# Side-chain swaps in an antibody Fv against acetolactate synthase small subunit

The starting design is an antibody Fv modelled against the small subunit of acetolactate synthase from Eubacteriales, possibly just one domain of it. All structures and outcomes here are computed predictions, untested by experiment.

Target sequence: KELKPEKSVYRELIMVKVCATAEQRQGVISVADIFRAKIIDIAPESLMIELTGNQQKIDAFIGLLEGYEILELARTGIAGLGRGTEPVVRLD

Starting design: VH: QVQLVQSGAELKKPGSSVKVSCKASGYTFTSYLMNWVKQAPGQGLEWIGRISIYNGKIHYNQDFKDKATLTVDKSTNTAYMELSSLRSEDTAVYYCARLLPGLSVDWGQGTLVTVSS VL: DIQMTQSPSTLSASVGDRVTITCKASENIFYVLSWYQQKPGKAPKLLIYGDDKLQTGVPSRFSGSGSGTDFTLTISSLQPDDFATYYCGQLIYKPGTFGQGTKVEVK

Predicted starting complex, target first:
Amino acid sequence: KELKPEKSVYRELIMVKVCATAEQRQGVISVADIFRAKIIDIAPESLMIELTGNQQKIDAFIGLLEGYEILELARTGIAGLGRGTEPVVRLD
Amino acid sequence: QVQLVQSGAELKKPGSSVKVSCKASGYTFTSYLMNWVKQAPGQGLEWIGRISIYNGKIHYNQDFKDKATLTVDKSTNTAYMELSSLRSEDTAVYYCARLLPGLSVDWGQGTLVTVSS
Amino acid sequence: DIQMTQSPSTLSASVGDRVTITCKASENIFYVLSWYQQKPGKAPKLLIYGDDKLQTGVPSRFSGSGSGTDFTLTISSLQPDDFATYYCGQLIYKPGTFGQGTKVEVK
Repeated sequence: KELKPEKSVYRELIMVKVCATAEQRQGVISVADIFRAKIIDIAPESLMIELTGNQQKIDAFIGLLEGYEILELARTGIAGLGRGTEPVVRLD
Repeated sequence: QVQLVQSGAELKKPGSSVKVSCKASGYTFTSYLMNWVKQAPGQGLEWIGRISIYNGKIHYNQDFKDKATLTVDKSTNTAYMELSSLRSEDTAVYYCARLLPGLSVDWGQGTLVTVSS
Repeated sequence: DIQMTQSPSTLSASVGDRVTITCKASENIFYVLSWYQQKPGKAPKLLIYGDDKLQTGVPSRFSGSGSGTDFTLTISSLQPDDFATYYCGQLIYKPGTFGQGTKVEVK
């Protein structure tokens, strides 16, 4: 089923690992907190963060992290569903 | 206590260029995004672009892509904006604005660039 | 581009008045709206960031509210120092954008 953008909800999950010293760590935590992201791993010089949202939210989050060294970024790709009660037309 | 200090006012002729500096003094973060903003006389605020002090990645407003060049010197914690091919409509106060982690923003005092023949 | 529309463009008020300025974004901007105060000949000064968070050192009579596309700056009791021009803006989405400004002047 092709989804019409204005009639659908889209979500993507990303995981990002950021290089952060102890002094930089609070800044990364602040960005994550603002975006309601989860810190899923903490290491001496890195943090790993999980965020779900639409592309606009994710792009803003990544944009704020441009002030840090991004070590790895993994994305699931976009999942979407149509709004309201209209079901998927039978496809098999 | 962190302040952004910009270079002084400039009077320039059409066709020349100018380079404005913005130095962070006091305690220094190494992970912020430096924005540049134009305010023409009696006008509002217009975003020129931003540059990461960490890795130099730049985003420009399309209206300024051929006018402004942003650079950073990480070792001196100084950002620069160069304006080329100056014309009278480039007369404005130019601000640096540092976007910190957590979305707080610090502004420099502004640099007046006047372009007149 | 995310366009920011402020209302009103000019506002006349007296000391002690409750002042409300609105800002409408053309798209949902998720958590990144800021409010600035600017006096003639001075740089903008951050008042509110993250939609509703008060910057350190800003008097508590200033508050931000709203989310998504509709935002409000409120001055609960206007003081002589508050006559200025106010801007909403965001610096995360490309291009960064600002509202056209709201001048608050003495009645």

Numbering is sequential along each chain. Binder residues carry VH or VL, and unlabelled residues are the target's.

The Fv sits across helices and an adjoining loop. VH R50, VH K57 and VH H59 surround E66, while CDR-H1 hydrogen-bonds to Q24. CDR-H3 and the VL loops cover a largely hydrophobic surface including I34, F35, A60 and L64. Each mutant is compared with the parent, the best design so far.

## VH S31→K and VL I92→F

Q: Would VH S31→K with VL I92→F make the binder better?

A: Probably not; predicted binding is far worse, and the parent stays. In the parent, VH S31 hydrogen-bonds to Q24 and the G67 backbone, and VL I92 rests against A60 and L64. Both replacements are larger and may crowd these sites, but the mutant cannot be placed reliably, so the cause is uncertain.

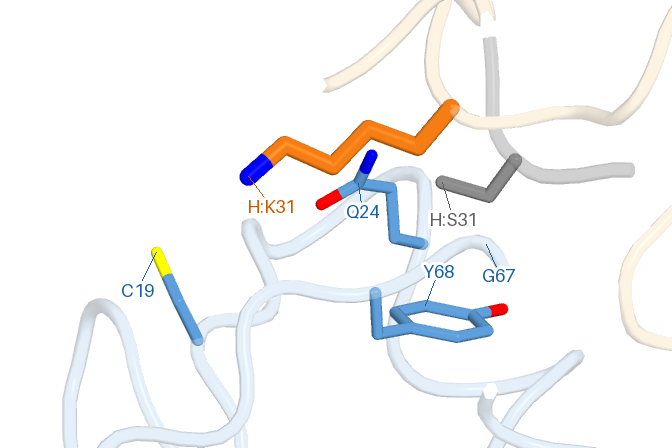
VH S31→K near Q24, G67 and Y68, with the old side chain gray, the new one orange and target residues blue. Each close-up shows one of several predicted models, with close polar atoms joined by dashes; the text counts only contacts that most of the models share.

## VH H59→F and VL Y31→K

Q: Is VH H59→F with VL Y31→K worth synthesizing for tighter binding?

A: No, it is predicted to bind worse. Phenylalanine cannot make the hydrogen bond from VH H59 to E66, and lysine replaces a ring lying against I34 and F35. With no dependable pose, neither swap can be singled out.

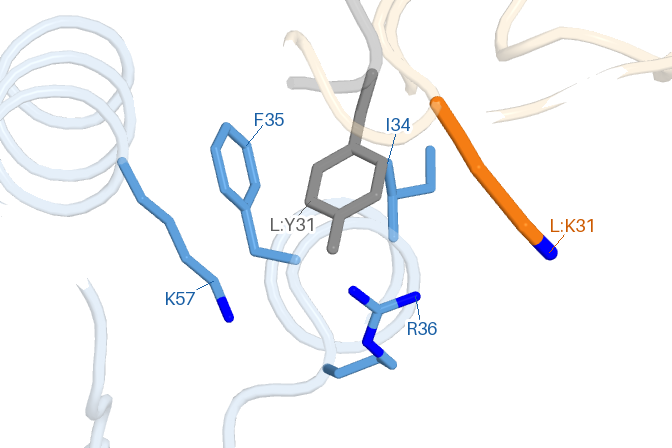
VL Y31→K beside I34, F35 and K57.

## VH L103→N and VL F30→L

Q: What is the expected binding outcome of VH L103→N with VL F30→L?

A: Probably diminished binding. VH L103 touches I34 and L64, greasy neighbours that may suit asparagine poorly. Leucine also offers less surface than VL F30, which meets N54, Q56 and K57. The mutant's own contacts are unresolved.

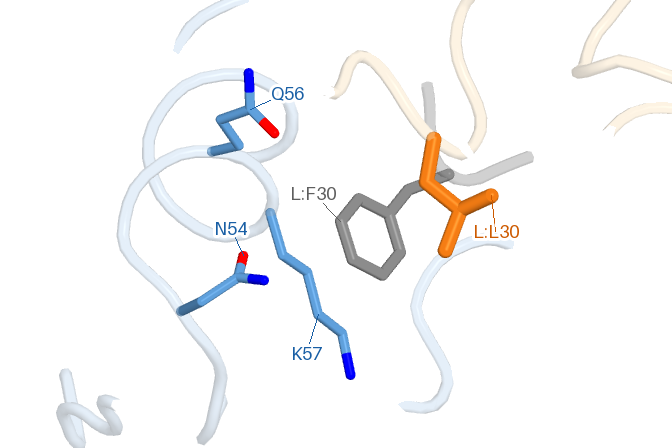
VL F30→L near N54, Q56 and K57.

## VL I29→T

Q: Is VL I29→T beneficial, detrimental or neutral?

A: Neutral, by prediction, so it is not kept. Neither side chain at this CDR-L1 position touches the target consistently, which probably explains the tolerance. VH L33 picks up contact with L64, to no evident benefit.

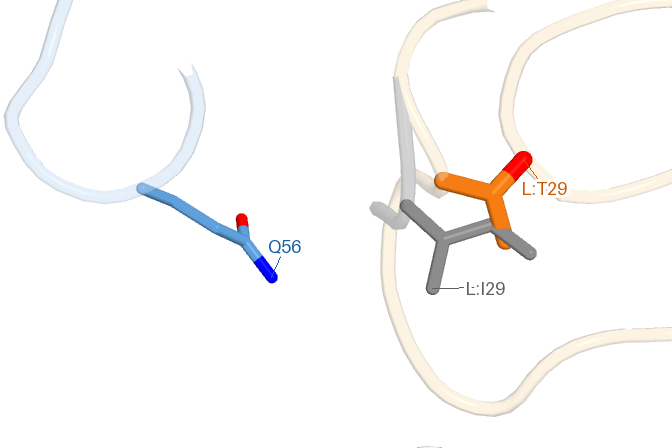
VL I29→T with Q56.

## VH L103→I and VL Y93→W

Q: Would VH L103→I with VL Y93→W improve the binder?

A: Probably not; it looks worse in the model. Isoleucine moves a branch toward the backbone near I34 and L64, and tryptophan enlarges the ring against Q56 and A60. Shape may matter as much as hydrophobicity, though no trustworthy pose shows this.

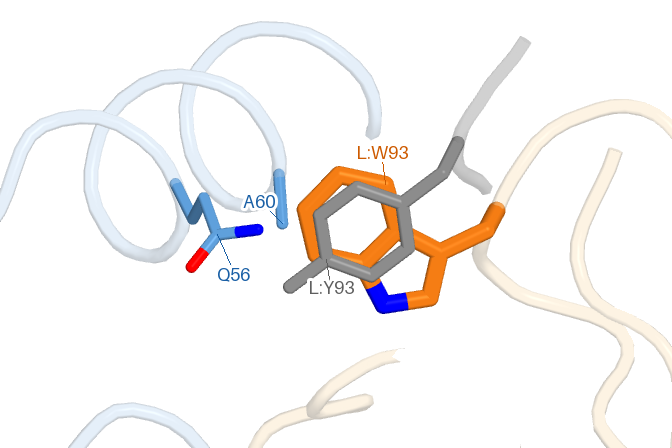
VL Y93→W beside Q56 and A60.

## VH Y54→R

Q: Is VH Y54→R worth making for tighter binding?

A: Probably not; predicted binding is about the same, and the parent stays. Arginine in CDR-H2 lies along Y68 and E69 as tyrosine does, but loses the hydrogen bond to E69 and forms no salt bridge. VH S52 also loses its bond to the E66 backbone.

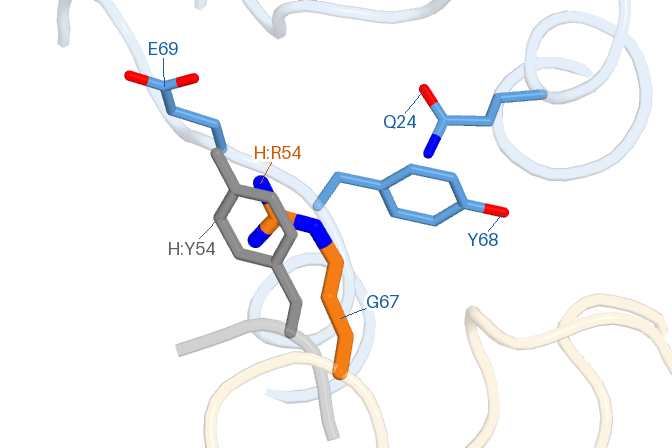
VH Y54→R near G67, Y68 and E69.

## VH N55→R

Q: What binding outcome is expected from VH N55→R?

A: Probably unchanged binding, so it is set aside. Asparagine only grazes E66, whereas arginine reaches G67 and Y68. However, VH Y54 lets go of E69 and VH S31 loses its bond to Q24, so gains and losses may cancel.

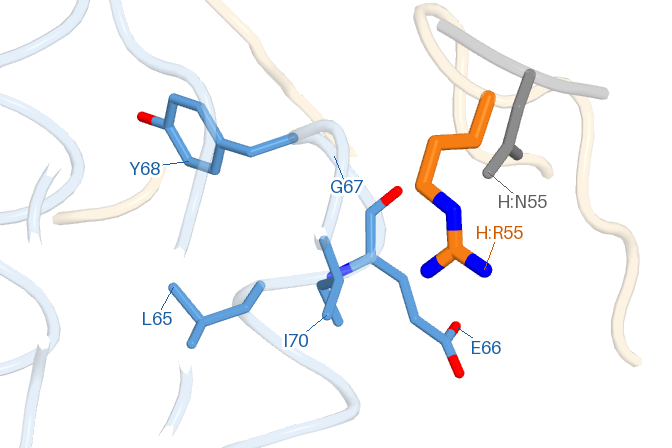
VH N55→R near E66, G67 and Y68.

## VL F30→D

Q: Which label fits VL F30→D: beneficial, detrimental or neutral?

A: Predicted neutral, and it is not kept. Aspartate gives up the ring's contacts with N54, Q56 and K57, and the salt bridge from VH R50 to E66 goes too. VH L33 gains contact with L64, but the contacts do not really explain why the losses cost so little.

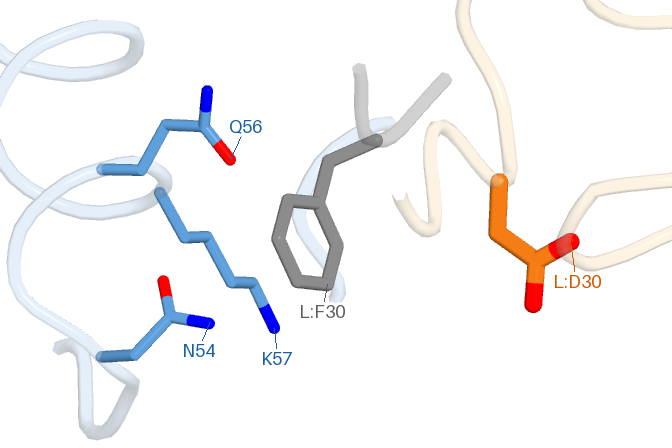
VL F30→D beside N54, Q56 and K57.

## VH Y32→W, VL N28→F and VL Y93→F

Q: Would VH Y32→W, VL N28→F and VL Y93→F together make the binder better?

A: Probably not; computed binding is worse. In the parent, VH Y32 brushes G67, the VL N28 backbone bonds to Q56, and VL Y93 meets Q56 and A60. Added bulk at the first two might interfere, but the mutant's placement is too uncertain to tell.

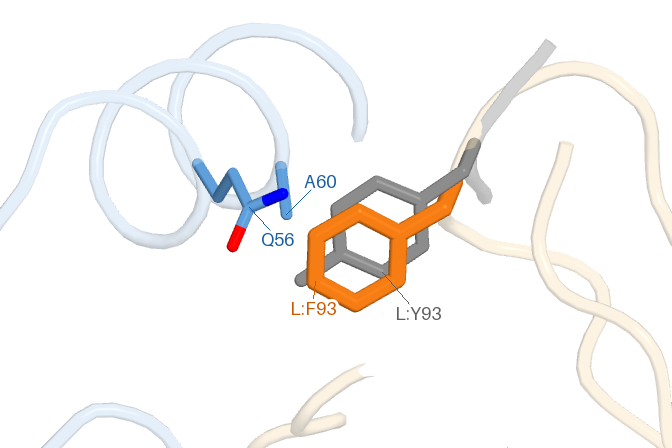
VL Y93→F near Q56 and A60.

## VH S52→I

Q: Is VH S52→I worth synthesizing for tighter binding?

A: Yes, it is predicted to bind better and becomes the parent. Serine hydrogen-bonds to the E66 backbone, while isoleucine lies against that residue. VH L33 and VH K57 stop packing there, and VH Y54 loses its bond to E69. A nonpolar cover for E66 seems to outweigh these losses.

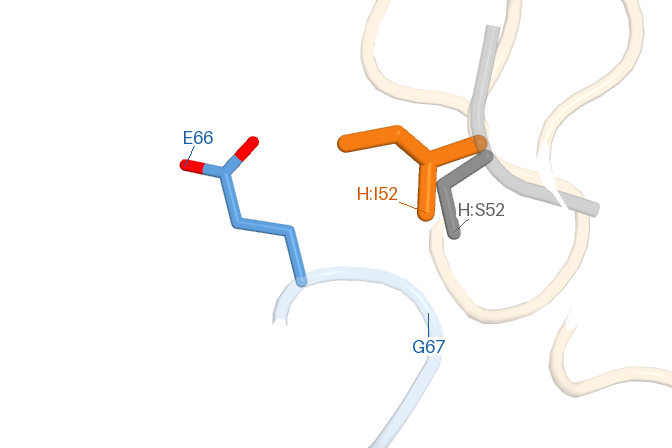
VH S52→I beside E66 and G67.

## VH L33→W, VL F30→Y and VL K53→L

Q: What is expected from VH L33→W, VL F30→Y and VL K53→L?

A: Greatly diminished predicted binding, so the parent stays. VH L33 skims G63 and G67, where tryptophan may lack room. VL F30→Y adds a hydroxyl near N54, Q56 and K57, and VL K53→L removes a charge that scarcely reaches I34. No reliable pose separates their effects.

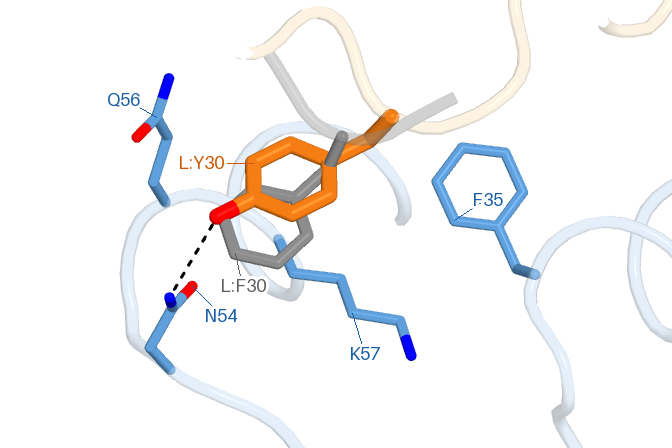
VL F30→Y near F35, N54, Q56 and K57.

## VH G102→P and VL I92→E

Q: Is VH G102→P with VL I92→E beneficial, detrimental or neutral?

A: Beneficial in the model, and both swaps carry forward. Glycine only brushes S30 and I34, whereas proline nestles against G27, S30, V31 and I34 and may stiffen CDR-H3. VL E92 keeps contact with L64 but leaves A60. The Fv shifts, with VH T28 now bonding to E23 and the VH S31 backbone to Q24, while VH L99 leaves L64. Proline's fit is a plausible cause, but neither swap is tested alone.

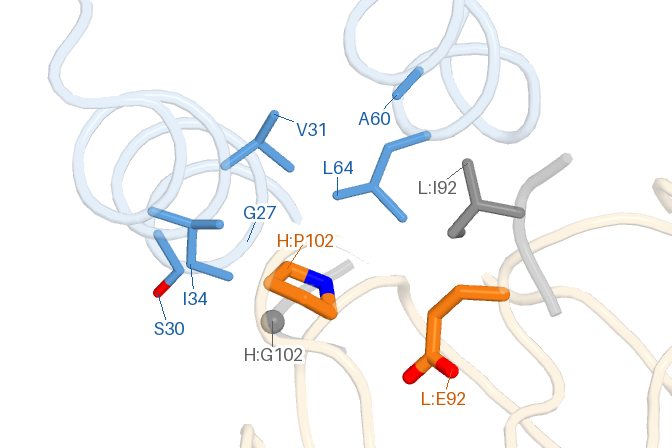
VH G102→P and VL I92→E with G27, S30, V31, I34, A60 and L64.

## VH Y54→R, VL Y31→K and VL Y93→F

Q: Would VH Y54→R, VL Y31→K and VL Y93→F make the binder better?

A: Probably, yes; predicted binding improves, making this the parent. VH R54 retains the bond to the Y68 backbone and contact with E69, and VL F93 still covers A60 and L64. VL K31 largely withdraws from I34, which VL V32 takes up, and VH Y32 settles against E23. Each swap appeared earlier in a neutral or worse mutant, so their value may depend on the shifted pose or on one another.

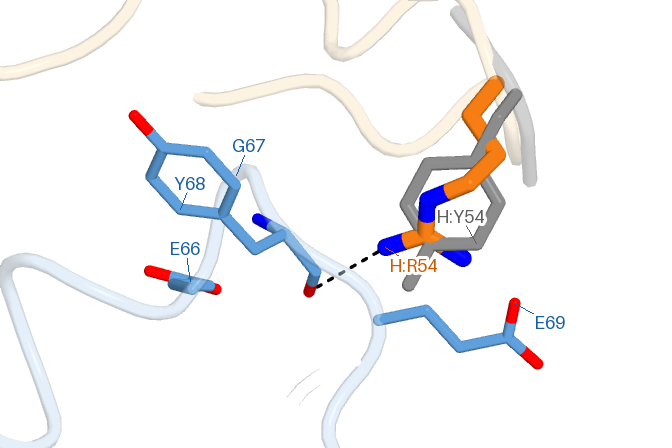
VH Y54→R beside E66, G67, Y68 and E69.

## VH S31→E

Q: Is VH S31→E worth making for tighter binding?

A: Probably not; computed binding looks unchanged, so serine stays. Glutamate preserves the backbone bond to Q24 and adds a hydrogen bond to T21. It also brings negative charge close to E23, which may offset the gain.

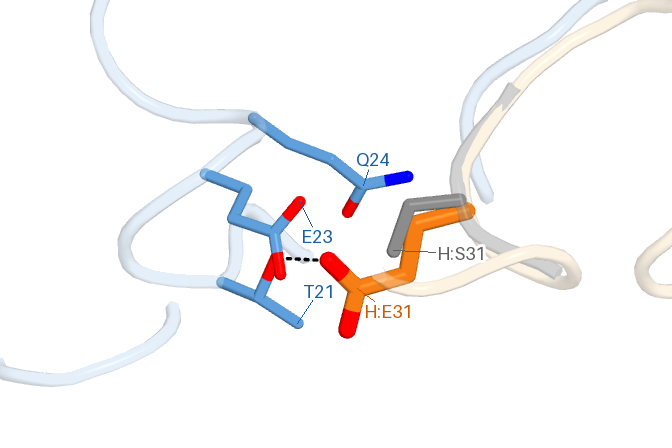
VH S31→E near T21, E23 and Q24.

## VH Y27→W and VH L33→R

Q: What is the expected binding outcome of VH Y27→W with VH L33→R?

A: Probably much weaker binding, so both are dropped. VH L33 touches G67, and arginine there adds a salt bridge to E66. Yet VH W27 loses tyrosine's faint contact with E23, and the bonds from VH T28 to E23 and VH S31 to Q24 disappear. Loosening CDR-H1 may cost more than the salt bridge returns, and either swap could be responsible.

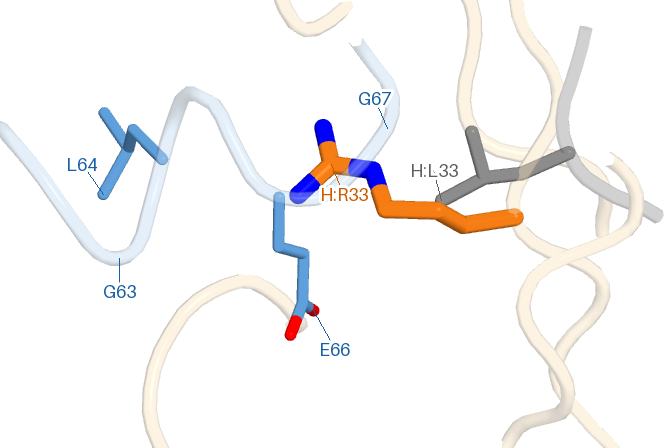
VH L33→R near G63, L64, E66 and G67.

## What this target wants

The best design carries VH S52→I, VH Y54→R, VH G102→P, VL Y31→K, VL I92→E and VL Y93→F. It is predicted to bind far better than the start, with moderate confidence in its interface.

Final design: VH: QVQLVQSGAELKKPGSSVKVSCKASGYTFTSYLMNWVKQAPGQGLEWIGRIIIRNGKIHYNQDFKDKATLTVDKSTNTAYMELSSLRSEDTAVYYCARLLPPLSVDWGQGTLVTVSS VL: DIQMTQSPSTLSASVGDRVTITCKASENIFKVLSWYQQKPGKAPKLLIYGDDKLQTGVPSRFSGSGSGTDFTLTISSLQPDDFATYYCGQLEFKPGTFGQGTKVEVK

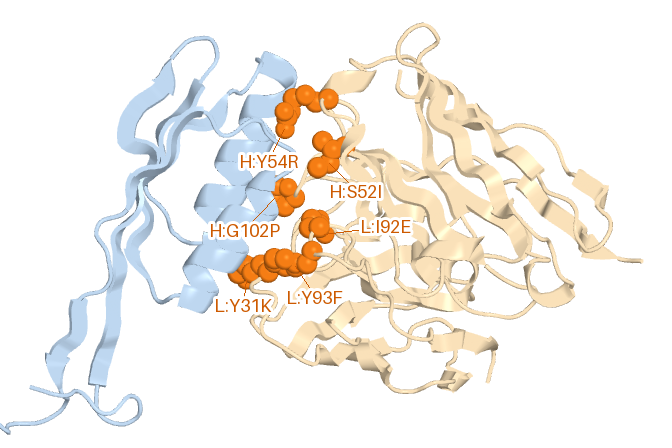
The whole final complex, with the target pale blue, the binder pale orange and side chains that differ from the start as orange spheres.

The predictions favor positive and hydrogen-bonding partners around E66, supplied by VH R50, VH K57, VH H59 and VL K94, with nonpolar VH I52 alongside. That isoleucine is the only gain traced to a single swap.

They also favor compact VH P102 against the helix from G27 to I34, a ring such as VL F93 over A60 and L64, and hydrogen bonds from CDR-H1 to E23 and Q24. VH R54 and the VH P101 backbone secure Y68. VL F30 covers F35, K57 and A60, although its ring is dispensable in the starting design.

Changes to approach warily are bulkier residues at VH L33, replacements for VH L103, and anything that pulls CDR-H1 away, though the evidence comes from combined swaps. Extra contacts, even a salt bridge, do not by themselves improve predicted binding.